User: The target is a PaaI family thioesterase from Cupriavidus, possibly just one domain of it: MSESADWQQRISIVLALPLNVYIGLAWEGSKGGVARTGFVVKQEHLALGSLHAAMLYAAMEATCLFALLPAMGKEDHAVTHDFHASVMRAIGLGETCEIEARVVKHGRSLAFVDAGATAAGNLVATARVTKSIV

The starting design is a 90-residue minibinder: GIEAVLQRLLDLGKFEEVSVEVLIIESADGKTSEAIVILRLRRKDSPDDDFPGFRIAVETFTYPSGADNVDEEILEAVEKLADRVIAAFR

Predicted complex (target, then binder):
């Protein structure tokens, strides 16, 4: 259907935003209100020898959008209203960060999405994102 | 060229499909263009049987609008994308 093709193209457009290109974020699918992404920690991502936490914030926020997009209307846009995150473990150069987001509630004007990040099977961060649907 | 890079990815034995797409977006003033180079992969099997086995990764570059040929920049972007895929699957 044209709507499903449209949201996949929208994911590609979001991945092309300079911040996401800088992260090297890759989308690994969206299904049933769940999305997965990943990236590999590179030298330019580091702060004091480990992954700068902001890379995780940006990746989790984007993944939350990717979880919502398949169910959003063609003309709808989602703007981050609130973002709350905790980073619990340092990640080093060359490690792969894997991110999963799950829609908690998709209301008419607001959507609530949880995200988690893992590296080598260990939880490294969580986030709750509230999106305004506009 | 690009076909050789895509064949190298296929030769890893993990993908049933590998392709490149390029989207061009011109700036509002018409002076520059952005190429969005999209590497698409479909995995032969997924780590999660219930989840799609896609992978999409993107590189971009900008160039003056109306440039005759950006094939070298596209190839460079595809090579970067392939290197990231290889690193992620090690």
């Amino acid at each position: 259907m044209s709507e499903s093709a449209d949201w996949q193209q929208r994911i590609s457009i979001v991945l092309a935003l300079p911040l996401n290109v800088y992260i090297g974020l890759a989308w690994e699918g969206s299904k049933g209100g769940v999305a997965r992404t990943g990236f590999v920690v590179k030298q330019e991502h580091l702060a004091l020898g480990s992954l700068h936490a902001a890379m995780l914030y940006a990746a989790m926020e984007a993944t939350c959008l990717f979880a919502l997009l398949p169910a959003m209307g063609k003309e709808d846009h989602a703007v981050t209203h609130d973002f709350h995150a905790s980073v619990m473990r340092a990640i080093g150069l060359g490690e792969t960060c894997e991110i999963e987001a799950r829609v908690v509630k998709h209301g008419r004007s607001l959507a609530f999405v949880d995200a988690g990040a893992t590296a080598a099977g260990n939880l490294v961060a969580t986030a709750r994102v509230t999106k305004s649907i506009v | 060229g690009i076909e050789a890079v895509l064949q190298r990815l296929l030769d890893l034995g993990k993908f049933e499909e590998v392709s490149v797409e390029v989207l061009i977006i011109e700036s509002a003033d018409g002076k520059t263009s952005e190429a969005i180079v999209i590497l698409r992969l479909r995995r032969k099997d997924s780590p999660d049987d219930d989840f799609p086995g896609f992978r999409i990764a993107v590189e971009t570059f900008t160039y003056p609008s109306g440039a005759d040929n950006v094939d070298e920049e596209i190839l460079e972007a595809v090579e970067k994308l392939a290197d990231r895929v290889i690193a992620a699957f090690r």

Where do they meet?

Model: All structures and binding effects here are predicted, not measured. The binder's third strand pairs with the target's strand at Trp27, and its sheet covers a target helix bearing Ser12, Leu15 and Ala16. A binder loop reaches the target's Lys31 and Arg36, while the binder's second helix lies near the target's Gly24. Each variant is compared with the parent, the best design so far.

User: So if I introduce Val58→Tyr into the binder, does binding go down?

Model: Yes, it is predicted to drop. Val58, on the third strand, packs against the target's Leu15 and Ala16. With tyrosine, the binder has no reliable placement. A large ring may not fit where the sheet lies against the helix. Val58 stays.

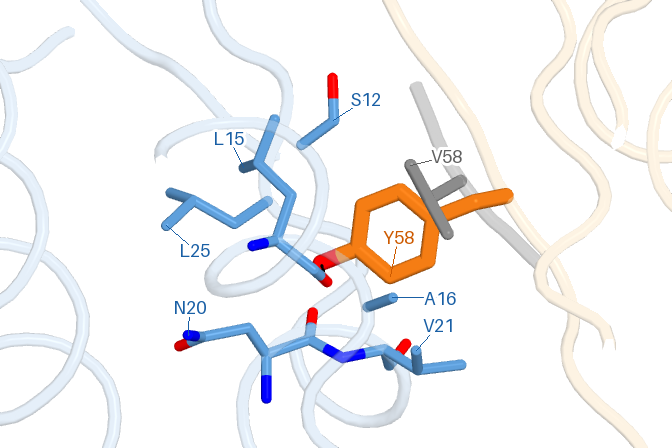
Val58→Tyr near the target's Leu15 and Ala16, with the old side chain gray, the new one orange and target residues blue. Here and below, any dashes link polar atoms that lie close in one sampled model; only those that persist from model to model count as bonds in the text.

User: Should Phe54→Ile with Val58→Met and Arg84→Met be considered a gain-of-binding variant?

Model: No, it is predicted to lose binding. In the parent, Phe54 rests on the target's Trp27, Val58 on Leu15 and Ala16, and Arg84, from the second helix, on Gly24. The variant's docking is uncertain, and no single mutation can be blamed. None is kept.

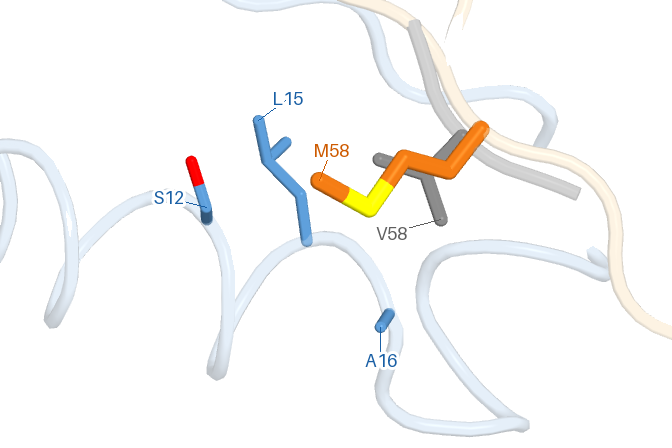
Val58→Met beside the target's Ser12, Leu15 and Ala16.

User: Would Arg84→Lys hurt how this binder sticks to the target?

Model: Yes, it's predicted to hurt. Arg84 lies against the target's Gly24, close to the like charge of Lys42. Lysine keeps the positive charge, yet gives no dependable binding mode. Arginine's longer reach or flat guanidinium group may be what suits this loop, so it stays.

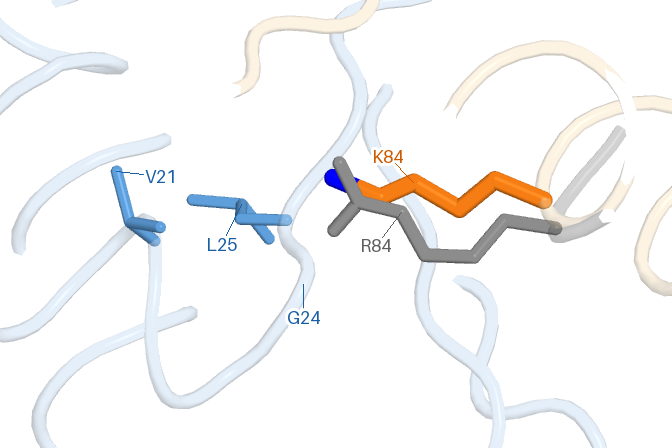
Arg84→Lys near the target's Val21, Gly24 and Leu25.

User: Claim: the Phe54→Val variant is a better binder than the parent. Agree or disagree?

Model: Agree, it is predicted to bind better. Both side chains pack from the third strand onto the target's Trp27, so the contacts alone don't explain the gain. Valine favors strands and may fit beside the tryptophan more easily than another ring. This variant becomes the parent.

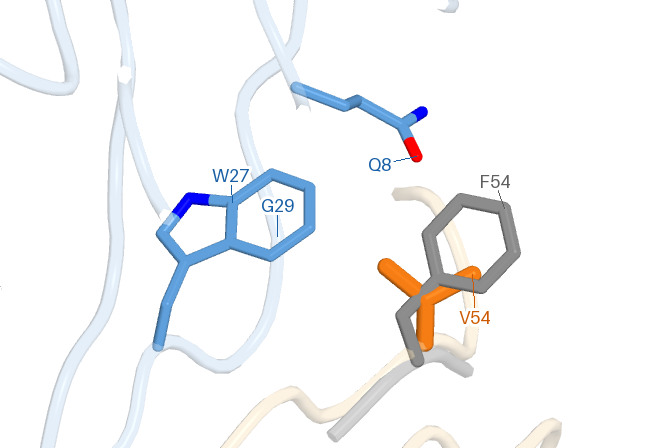
Phe54→Val beside the target's Gln8, Trp27 and Gly29.

User: After Ile36→Phe, does the binder bind the target more or less avidly?

Model: Far less avidly, by prediction. Ile36, on the second strand, sits against the target's Ala16, whereas phenylalanine leaves the complex without a clear arrangement. Opposite so small a residue the surfaces probably approach closely, leaving little room for a ring. Ile36 stays.

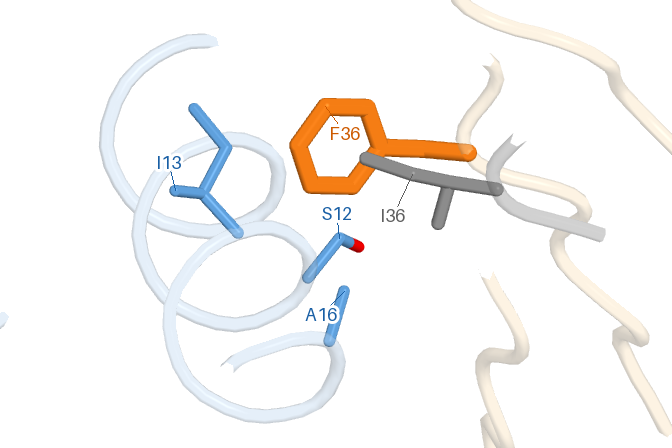
Ile36→Phe facing the target's Ser12, Ile13 and Ala16.

User: So if I introduce Ile56→Arg, does binding go down?

Model: Yes, computed binding drops. Ile56, on the third strand, packs on the target's Leu15 and Trp27 and makes a backbone hydrogen bond with Trp27. Arginine keeps that bond and the Trp27 packing, lies along Gln8, and hydrogen-bonds to Ser12 and to Gln8's side chain and backbone. But the Leu15 contact goes, the binder's Pro52 leaves the target's Lys31, and Val54 leaves Trp27. In this parent the new bonds apparently don't repay the lost packing, and the variant is set aside.

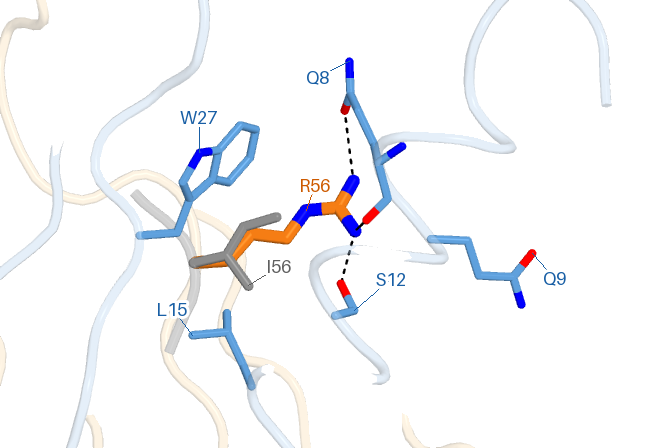
Ile56→Arg among the target's Gln8, Ser12, Leu15 and Trp27.

User: Should Pro52→Gln with Arg55→Asp and Arg84→Ile be considered a gain-of-binding variant?

Model: No, it shows a large predicted loss. In the parent, the loop residue Pro52 touches the target's Lys31, and Arg55 packs on Ala26 and Glu28, forming a salt bridge with the latter. Arg84 now hydrogen-bonds to the backbone of Gly24. The variant finds no convincing placement. Aspartate could repel Glu28, and isoleucine's side chain cannot donate a hydrogen bond, but the effects can't be separated. The parent stands.

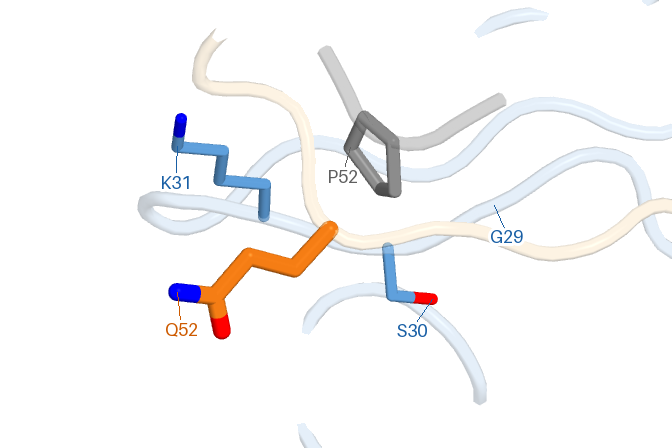
Pro52→Gln, overlaid on the parent's pose, near the target's Gly29, Ser30 and Lys31.

User: Would Ile38→Ser with Asp48→Leu and Arg84→Ile hurt how this binder sticks?

Model: Yes, it's predicted to hurt badly. Ile38, on the second strand, covers the target's Ser12, and Arg84 holds Gly24, while the loop residue Asp48 has no steady partner in this parent. How the variant docks is unclear. Lost packing at 38 and a lost hydrogen bond at 84 are plausible causes, though neither is isolated. All three are discarded.

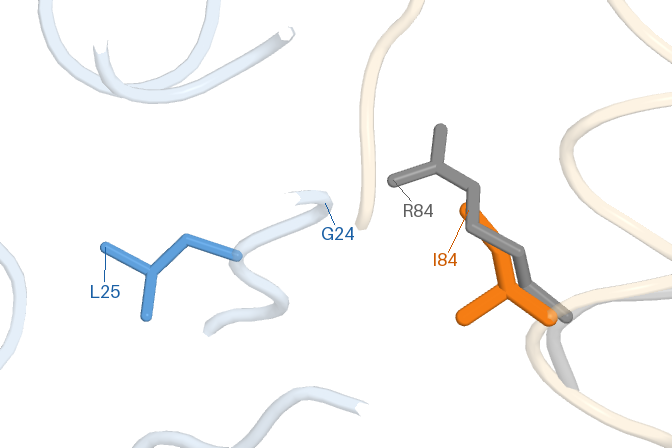
Arg84→Ile beside the target's Gly24 and Leu25.

User: Claim: the variant with Pro52→Asp, Val54→Phe and Ala88→Gly is a better binder than the parent. Agree or disagree?

Model: Disagree; it is modelled to bind worse. Asp52 only grazes the target's Lys31, where proline packs against it, despite the attractive charge. Phe54 still meets Trp27. Ala88, on the second helix, brushes the target's Val40 and Thr96, but glycine brushes only Thr96. The binder's Arg55 also comes off Ala26. The result fits the earlier preference for Val54, although any of the three could contribute. None is carried forward.

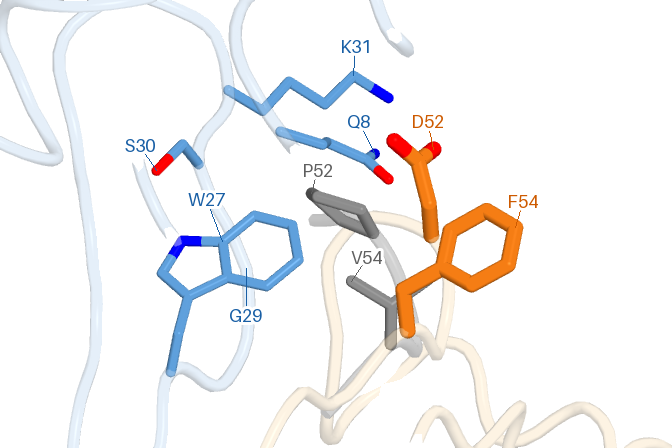
Val54→Phe and Pro52→Asp near the target's Trp27, Gly29 and Lys31.

User: After Ala88→Gly alone, does the binder bind more or less avidly?

Model: Less avidly, the prediction suggests. Both residues make only glancing contact with the target's Val40 and Thr96, but the binder's Arg55 again loses Ala26. Glycine may loosen the helix and shift how the binder sits. Ala88 stays.

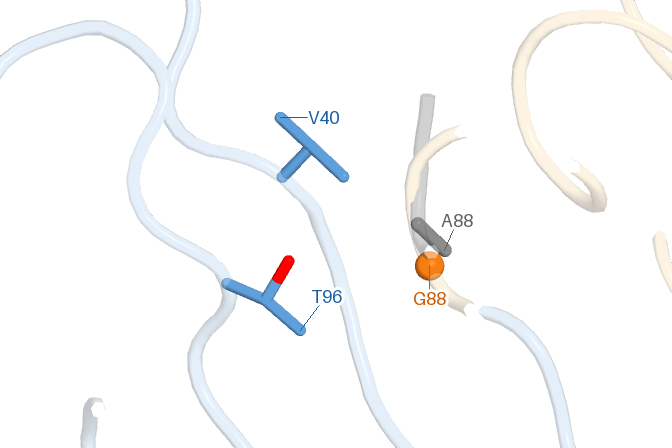
Ala88→Gly near the target's Val40 and Thr96.

User: So if I introduce Arg90→Val, does binding go down?

Model: Yes, predicted binding drops sharply. Arg90, the binder's last residue, has no lasting target contact in this parent, yet valine leaves the docking unresolved. The contacts don't account for this, and arginine is retained.

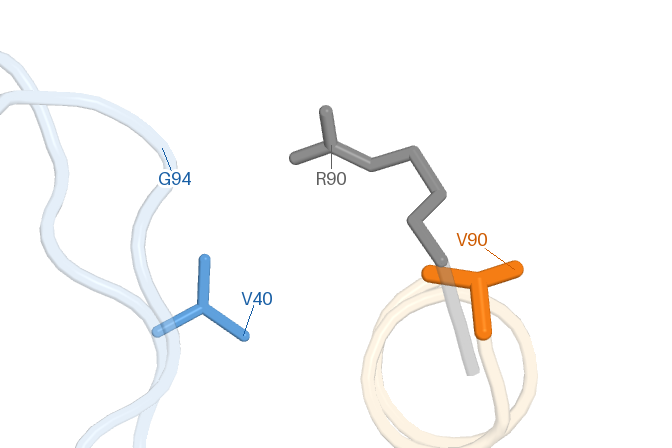
Arg90→Val near the target's Val40 and Gly94.

User: Should Phe51→Tyr be considered a gain-of-binding variant?

Model: No, it is expected to lose a great deal of binding. Phe51 reaches from its loop into a patch formed by the target's Gly29, Ser30, Lys31, Val34, Ala35 and Arg36. With tyrosine, no trustworthy complex emerges. The only addition is a hydroxyl, which suggests the patch lacks either room or a hydrogen-bond partner for it. Phe51 stays.

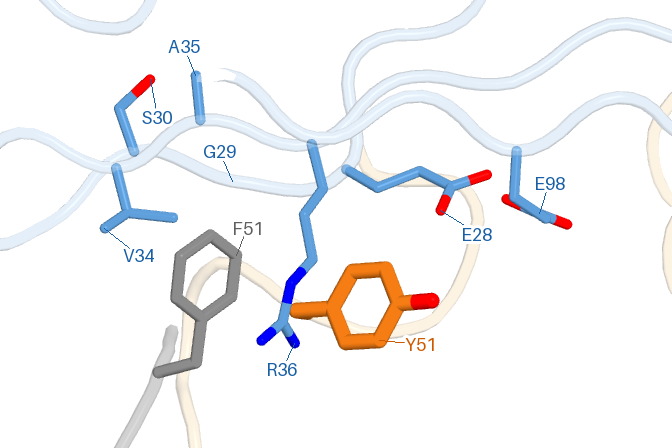
Phe51→Tyr, overlaid on the parent's pose, by the target's Gly29, Val34, Ala35 and Arg36.

User: Would Glu76→Arg hurt how this binder sticks?

Model: Yes, it's predicted to hurt. Neither residue at this second-helix position touches the target consistently, so contacts offer no explanation. Reversing the charge might disturb the binder's own electrostatics. Glu76 stays.

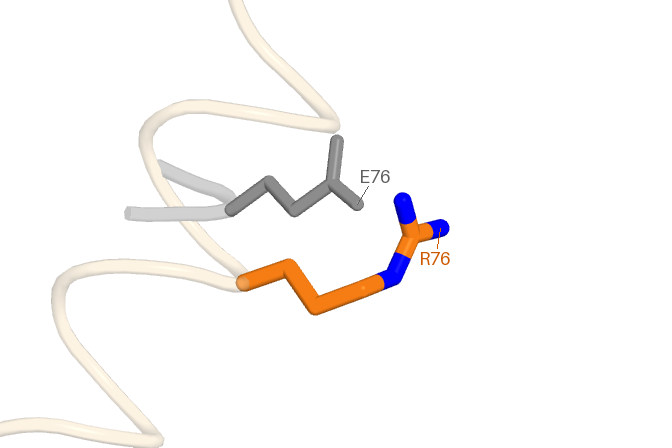
Glu76→Arg, with no target residue close enough to draw.

User: Claim: the variant with Asp50→Glu, Ile56→Arg and Ala57→Asp is a better binder than the parent. Agree or disagree?

Model: Agree, the prediction has it binding better. Asp50, in the loop, hardly reaches the target's Lys31, while the longer Glu50 forms a salt bridge with it and adds a backbone hydrogen bond. Arg56 again trades Leu15 for hydrogen bonds to Gln8 and Ser12, keeping its hold on Trp27. Its strand neighbor at 57 only skims Ala26, before and after.

Arg56 alone makes the same contacts and fares worse, so its companions evidently matter. This time the binder's Pro52 and Val54 keep their packing, perhaps because Glu50 steadies the loop, but no one mutation can take the credit. All three enter the parent.

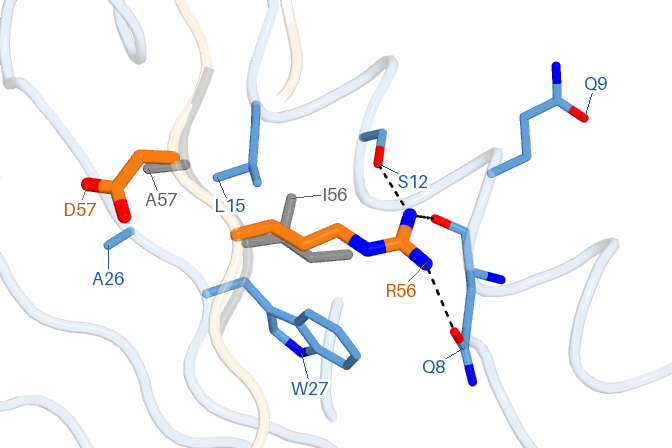
Ile56→Arg and Ala57→Asp near the target's Gln8, Ser12, Ala26 and Trp27.

User: After Ile36→Thr, does the binder bind more or less avidly?

Model: Much less avidly, as modelled. Threonine is branched like isoleucine but smaller and polar. It fails to maintain contact with the target's Ala16, and the binder's Ile38 loses Ser12 too. Together with the phenylalanine result, this suggests position 36 needs a nonpolar side chain of about isoleucine's size. Ile36 stays.

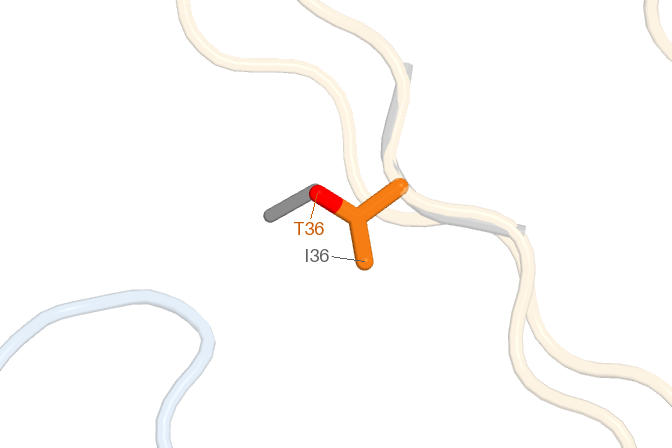
Ile36→Thr, with the parent overlaid on the variant's pose and no target residue close enough to draw.

User: So if I introduce Ala87→Leu, does binding go down?

Model: No, it is predicted to go up. Ala87, on the second helix, has no steady target contact, whereas leucine reaches the target's Val40. Elsewhere, the binder's Arg43 gains a salt bridge with the target's Glu28, and Arg84 is no longer close to the like-charged Lys42, though Phe51 gives up Ser30. The added hydrophobic packing probably helps, along with those shifts. Leu87 joins the parent.

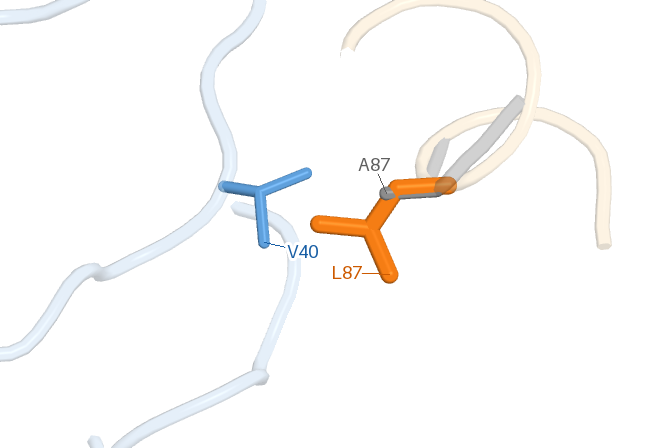
Ala87→Leu beside the target's Val40.

User: Should Ala28→Glu in the binder be considered a gain-of-binding variant?

Model: No, the predicted effect is about neutral. This loop position doesn't engage the target steadily with either residue. The binder's Phe51 regains Ser30 while Arg43 loses its salt bridge to the target's Glu28, changes that may offset each other. The parent is unchanged.

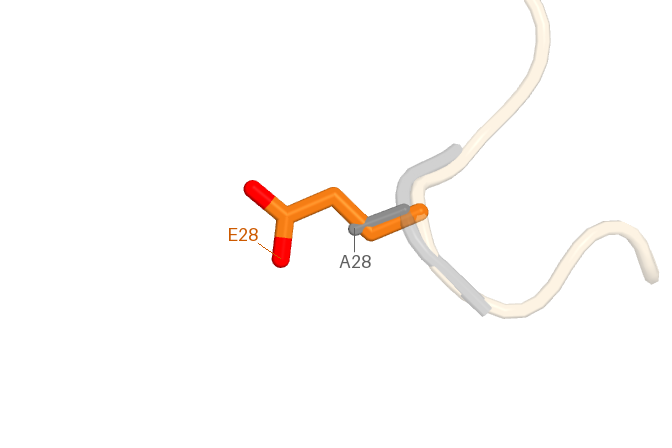
Ala28→Glu in the binder, with no target residue close enough to draw.

User: Which design comes out best overall?

Model: The one carrying Asp50→Glu, Phe54→Val, Ile56→Arg, Ala57→Asp and Ala87→Leu: GIEAVLQRLLDLGKFEEVSVEVLIIESADGKTSEAIVILRLRRKDSPDDEFPGVRRDVETFTYPSGADNVDEEILEAVEKLADRVILAFR

It is predicted to bind far better than the start, with a confidently modelled interface. There, Glu50 keeps its backbone hydrogen bond to the target's Lys31, though not the salt bridge. The binder's Leu23 packs on the target's Gln9, Asp48 pairs with Arg36, and Arg90 hydrogen-bonds to the backbone of Gly94.

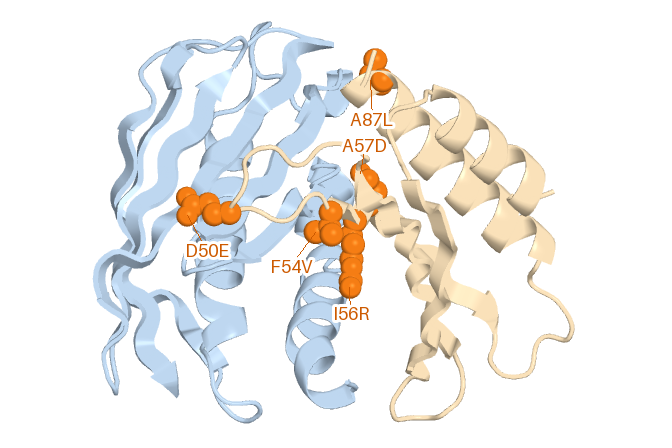
The final complex, with the target pale blue, the binder pale orange and side chains that differ from the start as orange spheres.

User: What does this target want from a binder?

Model: The predictions favor a strand paired with the target's Trp27, with compact valine at binder position 54 against its ring. Over the target's helix they favor medium-sized, branched nonpolar residues, namely Ile36, Ile38 and Val58. Phe51 suits the patch around the target's Val34 and Ala35, and Leu87 extends the packing to Val40.

Among polar residues, the best design has Arg43 and Arg55 facing the target's Glu28, and arginines at 84 and 90 by the target's Gly24 and Gly94. Arg56, bonded to Gln8 and Ser12, is favored only in the company of Glu50 and Asp57.

The predictions argue against aromatic rings at 36, 54 and 58, threonine at 36, a hydroxyl on the ring at 51, lysine at 84 and glycine at 88. They also disfavor valine at 90 and arginine at 76, so a position without a steady target contact is not necessarily free to change.